# An antibody Fv against a helix-turn-helix regulator

The target was a helix-turn-helix transcriptional regulator from an Acidobacteriota bacterium.

Target sequence: MKHIQDYYAALLGEFEQVVLLSLLRLGNGTFGAAIRRDIQERIGRELPVSVVYVTLTRMEKKGFVKSYVGEPTKKRGGRRRRHYLIDTPGEHALGRSYRALRRMSEGLEDRLALL

Starting design: VH: EVKLHQSGAELVNPGASVKISCKAPGYSVTGFDTEWVKQRPGHGLEWIGEIDNEDGETNYNEKFKDKATFTADTSSNTAYMQLSSLTSDDSAVYYCAKNTIGYWGQGTTVTVSS VL: DIELTQSPSSMYASLGERVTITCKASQDIEKMLNWFQQKPGKSPKTLIYHTEHLGDGVPSRFSGSGSGQDYSLIISSLEFEDMGIYYCLQYSNDVYTFGGGTKLELK

Folding the sequences together gives this model.
Amino acid sequence: MKHIQDYYAALLGEFEQVVLLSLLRLGNGTFGAAIRRDIQERIGRELPVSVVYVTLTRMEKKGFVKSYVGEPTKKRGGRRRRHYLIDTPGEHALGRSYRALRRMSEGLEDRLALL
Amino acid sequence: EVKLHQSGAELVNPGASVKISCKAPGYSVTGFDTEWVKQRPGHGLEWIGEIDNEDGETNYNEKFKDKATFTADTSSNTAYMQLSSLTSDDSAVYYCAKNTIGYWGQGTTVTVSS
Amino acid sequence: DIELTQSPSSMYASLGERVTITCKASQDIEKMLNWFQQKPGKSPKTLIYHTEHLGDGVPSRFSGSGSGQDYSLIISSLEFEDMGIYYCLQYSNDVYTFGGGTKLELK
Repeated sequence: MKHIQDYYAALLGEFEQVVLLSLLRLGNGTFGAAIRRDIQERIGRELPVSVVYVTLTRMEKKGFVKSYVGEPTKKRGGRRRRHYLIDTPGEHALGRSYRALRRMSEGLEDRLALL
Repeated sequence: EVKLHQSGAELVNPGASVKISCKAPGYSVTGFDTEWVKQRPGHGLEWIGEIDNEDGETNYNEKFKDKATFTADTSSNTAYMQLSSLTSDDSAVYYCAKNTIGYWGQGTTVTVSS
Repeated sequence: DIELTQSPSSMYASLGERVTITCKASQDIEKMLNWFQQKPGKSPKTLIYHTEHLGDGVPSRFSGSGSGQDYSLIISSLEFEDMGIYYCLQYSNDVYTFGGGTKLELK
């Protein structure tokens, strides 16, 4: 069903939401290693190095993020770093996903706080 | 909101040293590289250099390599720049920045007494 | 070091006018250029990064373009709060350099 897949492509998966929230926190021009560390610190869970990069690549293909490669610098032994920014479709998708969860949680806040 | 907070203004004697702090409330210093910028009154902006806050690796503008020393302290969650052997030419506002100078601290004014 | 030459060094403009500020690099910088606005007594604020991407909360009347050695910042319709000094920055090699600034004043 093509329109069902289009619907799910318009909604973010749980980890995509987490990555975009980290990108908003760290700011445009951040990089994958920084995003991974932020997520690990906040949710207390170790992540494989590749999971953040795979997720960012997928979101770039969907038009939710953009990236660019910076020039190598002496401090990184000449290695280039990929920088990321959230694009307008990504902001809208994040907003939709956040609001959907908020609306489904209305009236349950006290119970959820006890779980 | 991405914010950087710097230590307060310094009035210092010639020949002394000063240490300026920079931190991002709400997330770890290892979540970014710190860049440092100088602005003298009536002069433009000068890039001093940068530090990878995770591993301590630095890149200095050659002009400042004998003037500035960068450190990052994960236990205090703070990046630092020390300026040594201060002269009147070092009187300036100093900024920290992050994300390829995409976000700026509020600035720290250093005044070297004459 | 890569030299950035901003033009004009200062200008007057009226509310609602289209304003263009240029930054010319001494060599190809591959779009690795940011624009900043600084108001008196304040830290700089990033308007544009990597030639064309708007910074956080920056109004859509600001835009950036360019390639190679030639870059522009455009304010499509000047507003009172746009007065200040504008700087460009290149980061295409291991030494970052700033332009000399452009002071924008109300006519």

Every structure and outcome here was computed, and no affinity was measured. Numbering is sequential along each chain. H: and L: mark the binder's heavy and light chains, and target residues have no prefix.

In the starting model, heavy CDR3 lay along the L26–G29 turn, while heavy CDR1 and CDR2 met R37, R42, K75 and R81. The light chain covered Y68 and L85 and reached the loop from G70 to K74.

## 1. H:E57N + H:N59Y + H:Y103L + L:E30K

H:E57 rested against K75, H:N59 grazed T73 and K74, H:Y103 lay over G27 and N28, and L:E30 sat near the like-charged E71. With these substitutions, predicted engagement was severely impaired. The mutant could not be placed reliably, leaving the cause unresolved.

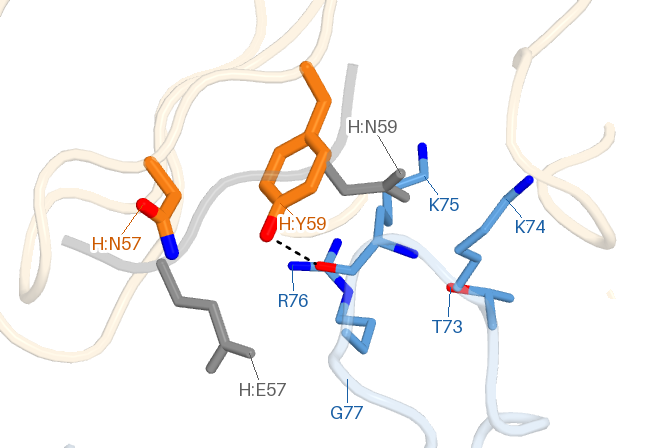
H:N59Y and H:E57N near T73–G77, with old side chains gray, new ones orange and target residues blue. In every panel, a dashed line is a polar contact in that particular model; the text goes by what most predictions agree on, which may be fewer bonds.

## 2. H:Y27H + H:E57D + H:Y103K + L:Y91S

H:Y27 leaned on R25 and L26, H:E57 on K75, and H:Y103 on G27 and N28, while L:Y91 brushed E71. Together, the substitutions appeared to disfavor binding strongly in the model. No dependable pose emerged, perhaps because so much aromatic surface went at once.

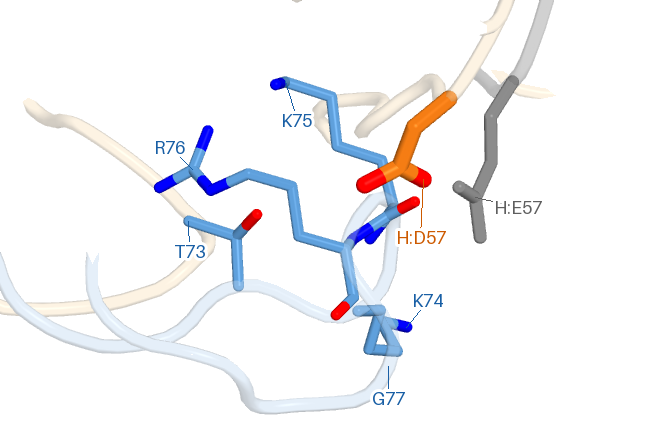
H:E57D near T73–G77, with the mutant laid onto the earlier design's pose.

## 3. H:Y27W + L:E30N

H:Y27 contacted R25 and L26, and L:E30 faced E71. The binder ended up with worse predicted binding. The tryptophan found no lasting contact, the asparagine only skimmed E71, and L:D94 lost its salt bridge to K74. The larger ring may have fitted poorly, outweighing any relief of charge repulsion.

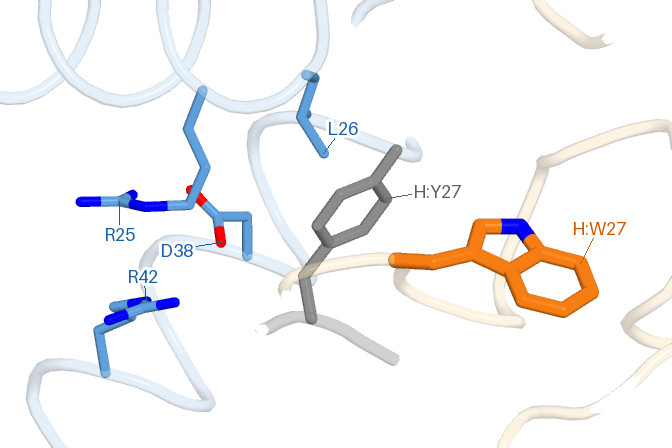
H:Y27W with R25, L26, D38 and R42.

## 4. H:D33L + H:Y103D + L:Y49V + L:S92N

H:D33 formed salt bridges with K75 and R81, H:Y103 covered G27 and N28, L:Y49 touched N28 and L85, and L:S92 grazed E71. This mutant was predicted to be a far weaker binder and had no trustworthy pose. Losing the aspartate's charge was one plausible cause among several.

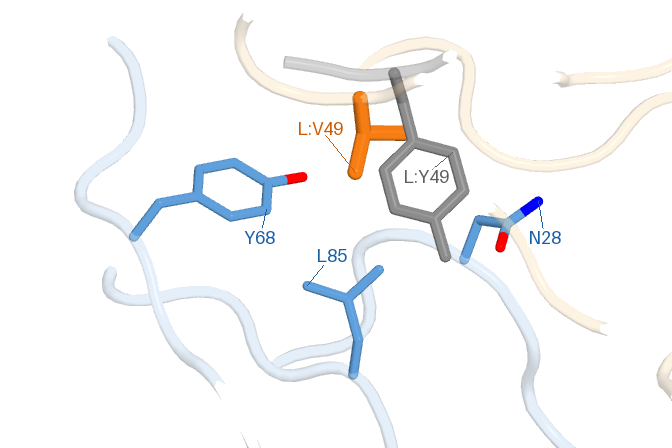
L:Y49V with N28, Y68 and L85.

## 5. H:S28R + H:T30S + H:K98L + L:D94K

H:S28 brushed E41, the H:T30 backbone hydrogen-bonded to R37, H:K98 bonded to the L26 backbone, and L:D94 paired with K74. Modelled engagement was greatly impaired. The complex was too uncertain to read, though a lysine facing K74 would be expected to repel it.

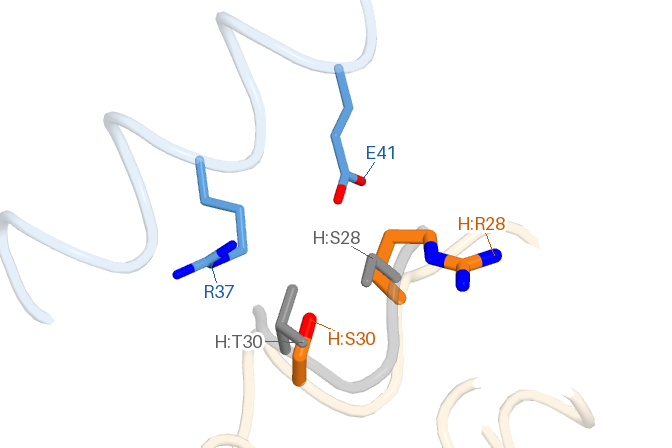
H:S28R and H:T30S with R37 and E41.

## 6. H:G26A + H:D33V

The H:G26 backbone hydrogen-bonded to R42, and H:D33 paired with K75 and R81. In the prediction, these substitutions strongly disfavored binding. Alanine kept the backbone bond, but valine made only glancing contact with R76 and R81. That pointed to the lost salt bridges, although neither change was tried alone.

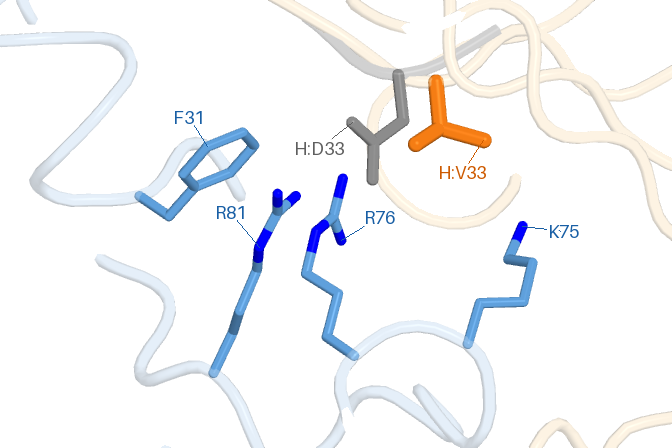
H:D33V with F31, K75, R76 and R81.

## 7. L:Y49S + L:H53Y

L:Y49 lay against N28 and L85, and L:H53 against L85. The binder came out with better predicted binding, and this mutant became the working design. Serine just reached Y68, while the new tyrosine spread across K66, Y68 and L85. A broad ring probably suited this strand surface, and its smaller neighbor may have made room.

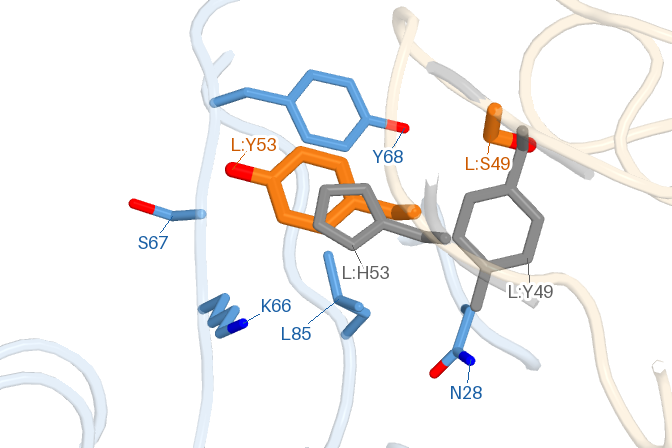
L:H53Y and L:Y49S with N28, K66, Y68 and L85.

## 8. L:L33K

L:L33 had no consistent contact with the target. Its lysine mutant was predicted to be a stronger binder and was carried forward. The lysine only grazed E71, but L:Y91 settled against E71, and L:D94 gained contact with T73 and a hydrogen bond to the K74 backbone. Positive charge near E71 may have helped seat this loop.

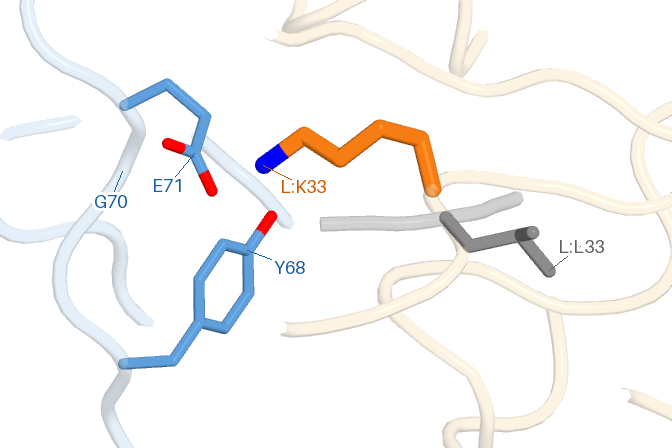
L:L33K with Y68, G70 and E71.

## 9. L:S49Y

L:S49 now made no lasting target contact. With tyrosine restored, predicted engagement was impaired, so serine stayed. The ring did regain contact with N28, so the contacts alone did not explain the decline. Crowding beside L:Y53 was one possibility.

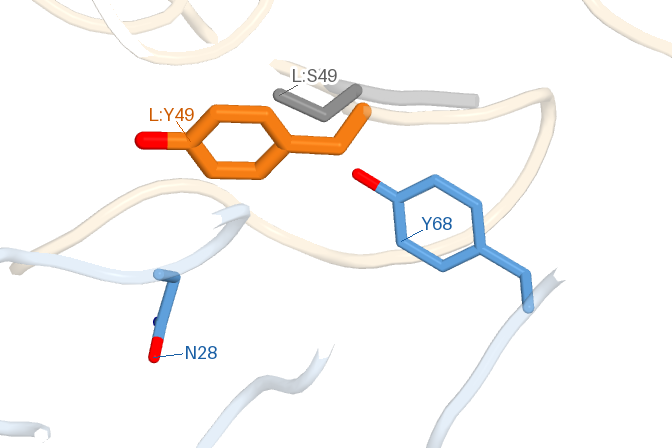
L:S49Y with N28 and Y68.

## 10. H:G26Q + H:G31D + L:D56T + L:D94E

H:G26 bonded to R42, H:G31 skimmed L26, T30 and A34, L:D56 bonded to N28, and L:D94 held T73 and K74. As a set, the substitutions appeared to disfavor binding in the model. Glutamine kept the backbone bond. H:D31 paired with R37 but sat near the acidic D38 and E41, a probable cost. L:T56 and L:E94 kept only faint contacts, and H:D33 lost its salt bridges to K75 and R76.

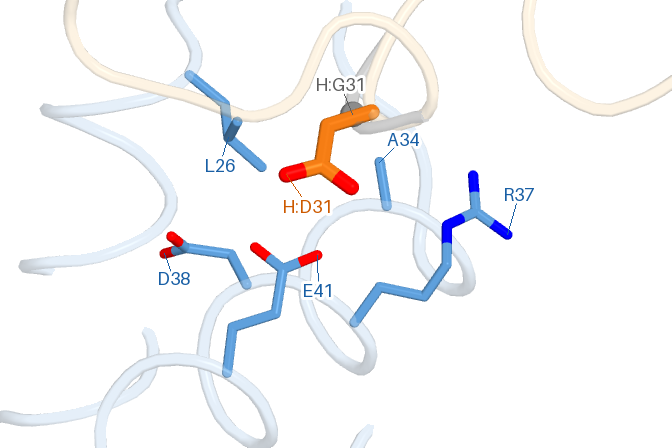
H:G31D with L26, A34, R37, D38 and E41.

## 11. H:N99T

H:N99 hydrogen-bonded to the backbone of L26, G27 and N28 and rested on G29. With threonine, the binder ended up with far worse predicted binding. The new side chain touched F31 instead, and those bonds were gone. A short, branched residue apparently could not replace an amide that both donates and accepts hydrogen bonds along the turn.

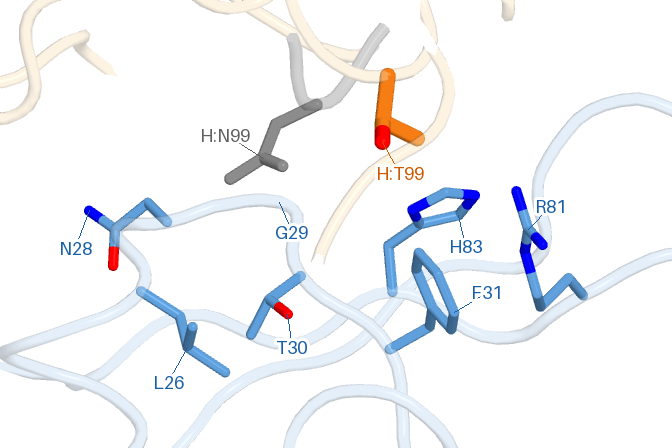
H:N99T with L26, N28, G29 and F31.

## 12. H:F32A + L:H50Y

H:F32 had no regular target contact, and L:H50 lay against Y68. The mutant was computed to be a much weaker binder. Tyrosine still met Y68 and alanine touched no target residue, but the H:T30–R37, H:D33–R76 and H:E50–K75 links vanished. The phenylalanine may have braced heavy CDR1 from within, though the pair could not be separated.

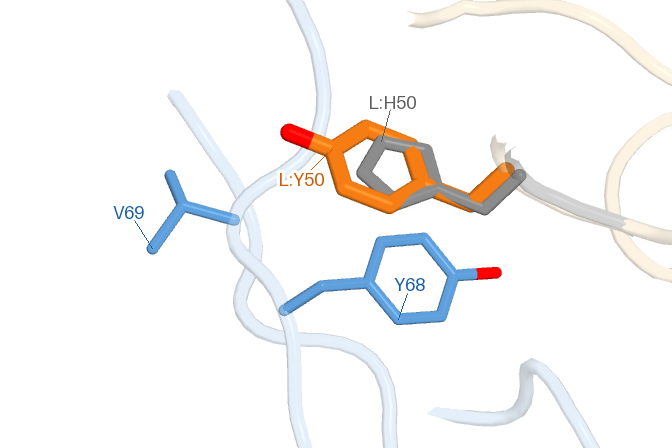
L:H50Y with Y68 and V69.

## 13. L:K33R

L:K33 lightly touched E71. With arginine, predicted engagement was about preserved, and the working design kept its lysine. Arginine made no persistent contact, and L:D94 lost its T73 contact and its bond to the K74 backbone. General positive charge may have mattered more here than a particular contact.

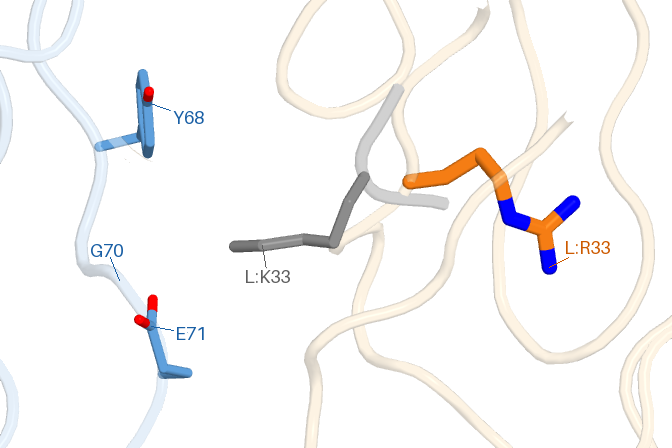
L:K33R with Y68, G70 and E71.

## 14. L:Y91F + L:D94S

L:Y91 rested on E71 and hydrogen-bonded to T73, and L:D94 held T73 and the K74 backbone. The pair appeared binding-neutral in the prediction and was not adopted. Phenylalanine lay against E71 and T73, and serine kept the bond to K74. The ring and the backbone bond seemed to count for more than the hydroxyl or the charge.

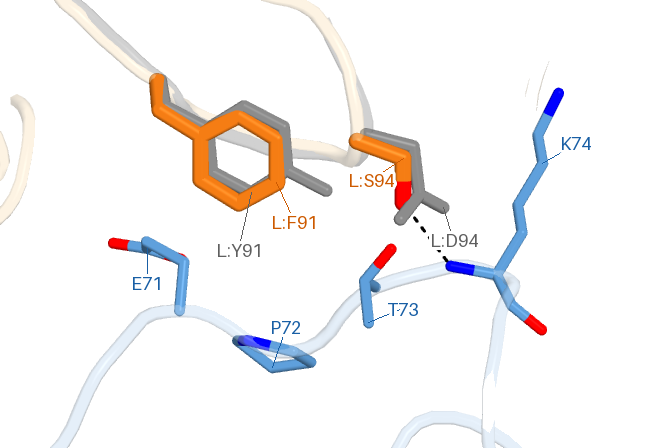
L:D94S and L:Y91F with E71–K74.

## 15. H:S28N + H:T100E + L:T51R + L:V95T

H:S28 grazed E41 and H:T100 grazed H83, while L:T51 and L:V95 had no stable target contact. The binder ended up with better predicted binding, and all these substitutions entered the working design.

H:N28 hydrogen-bonded to E41. H:E100 reached H83 and bonded to the E71 backbone, despite the like charge nearby. L:R51 and L:T95 stayed off the target. L:K31 gained a salt bridge to E71, while L:E30 lost one to R80. The longer polar side chains may have closed gaps, but no substitution could be credited alone.

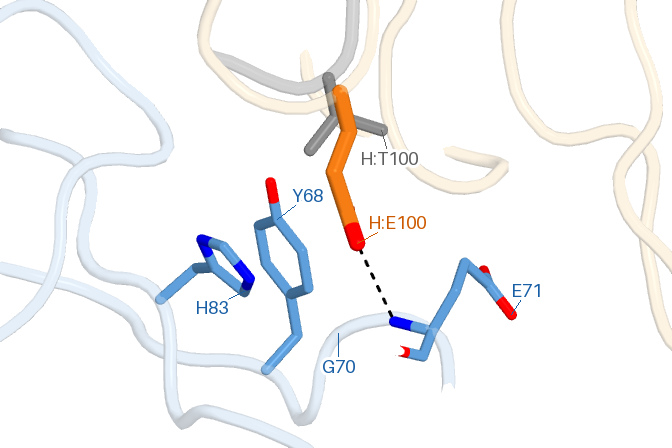
H:T100E with Y68, G70, E71 and H83.

## 16. H:Y27R + L:Y53L + L:Y91F + L:D94E

H:Y27 contacted R25 and L26, L:Y53 spanned K66, Y68 and L85, L:Y91 held E71 and P72, and L:D94 bonded to the K74 backbone. This mutant was predicted to be a far weaker binder and was set aside. Arginine found no steady partner, leucine kept only Y68, phenylalanine kept only E71, and glutamate lost the backbone bond. The pose shifted, and heavy CDR1 lost its bonds to E41 and R42. Reduced aromatic contact probably contributed.

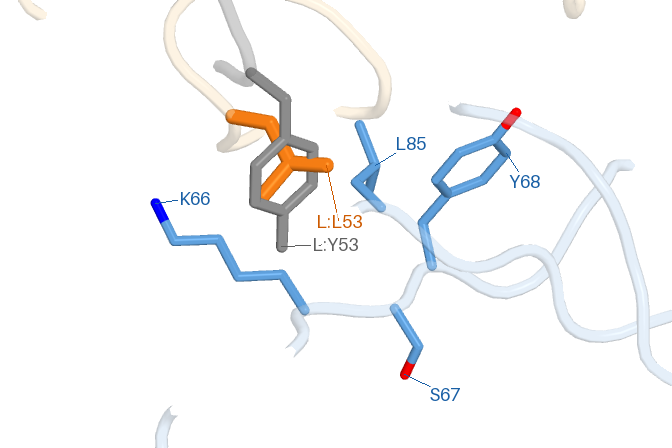
L:Y53L with K66, S67, Y68 and L85.

## The final design and what the target wants

The best design was mutant 15, carrying H:S28N + H:T100E + L:L33K + L:Y49S + L:T51R + L:H53Y + L:V95T. Its predicted binding was far better than that of the starting design, and its interface was modelled with confidence.

Final design: VH: EVKLHQSGAELVNPGASVKISCKAPGYNVTGFDTEWVKQRPGHGLEWIGEIDNEDGETNYNEKFKDKATFTADTSSNTAYMQLSSLTSDDSAVYYCAKNEIGYWGQGTTVTVSS VL: DIELTQSPSSMYASLGERVTITCKASQDIEKMKNWFQQKPGKSPKTLISHREYLGDGVPSRFSGSGSGQDYSLIISSLEFEDMGIYYCLQYSNDTYTFGGGTKLELK

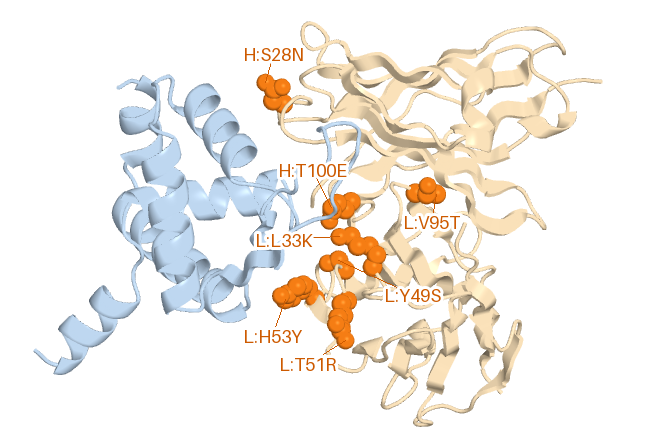
The whole final complex, with the target pale blue, the binder pale orange and side chains that differ from the start as orange spheres.

The predictions favored hydrogen bonds to the backbone of the L26–G29 turn, most clearly from asparagine at H:99, with H:K98 and H:Y103 alongside. They favored acidic residues, notably H:D33, H:E50 and H:D52, facing the basic K75, R76 and R81. Lysines at L:31 and L:33 paired with E71 in the final model, and arginine did about as well at L:33.

The favored designs also had tyrosine at H:27 against R25 and L26, tyrosine at L:53 over K66, Y68 and L85 beside a small L:49, and an aromatic ring at L:91. Polar contacts from H:N28, H:E100 and L:D94 completed the interface.

The clearest changes to avoid, on these predictions, were threonine at H:99 and tyrosine at L:49 beside L:Y53. Hydrophobic residues at H:33, an acid at H:31, glutamate at L:94, and replacements of H:Y27, H:F32 or H:Y103 also accompanied weaker predicted binding, but only in combination with other substitutions.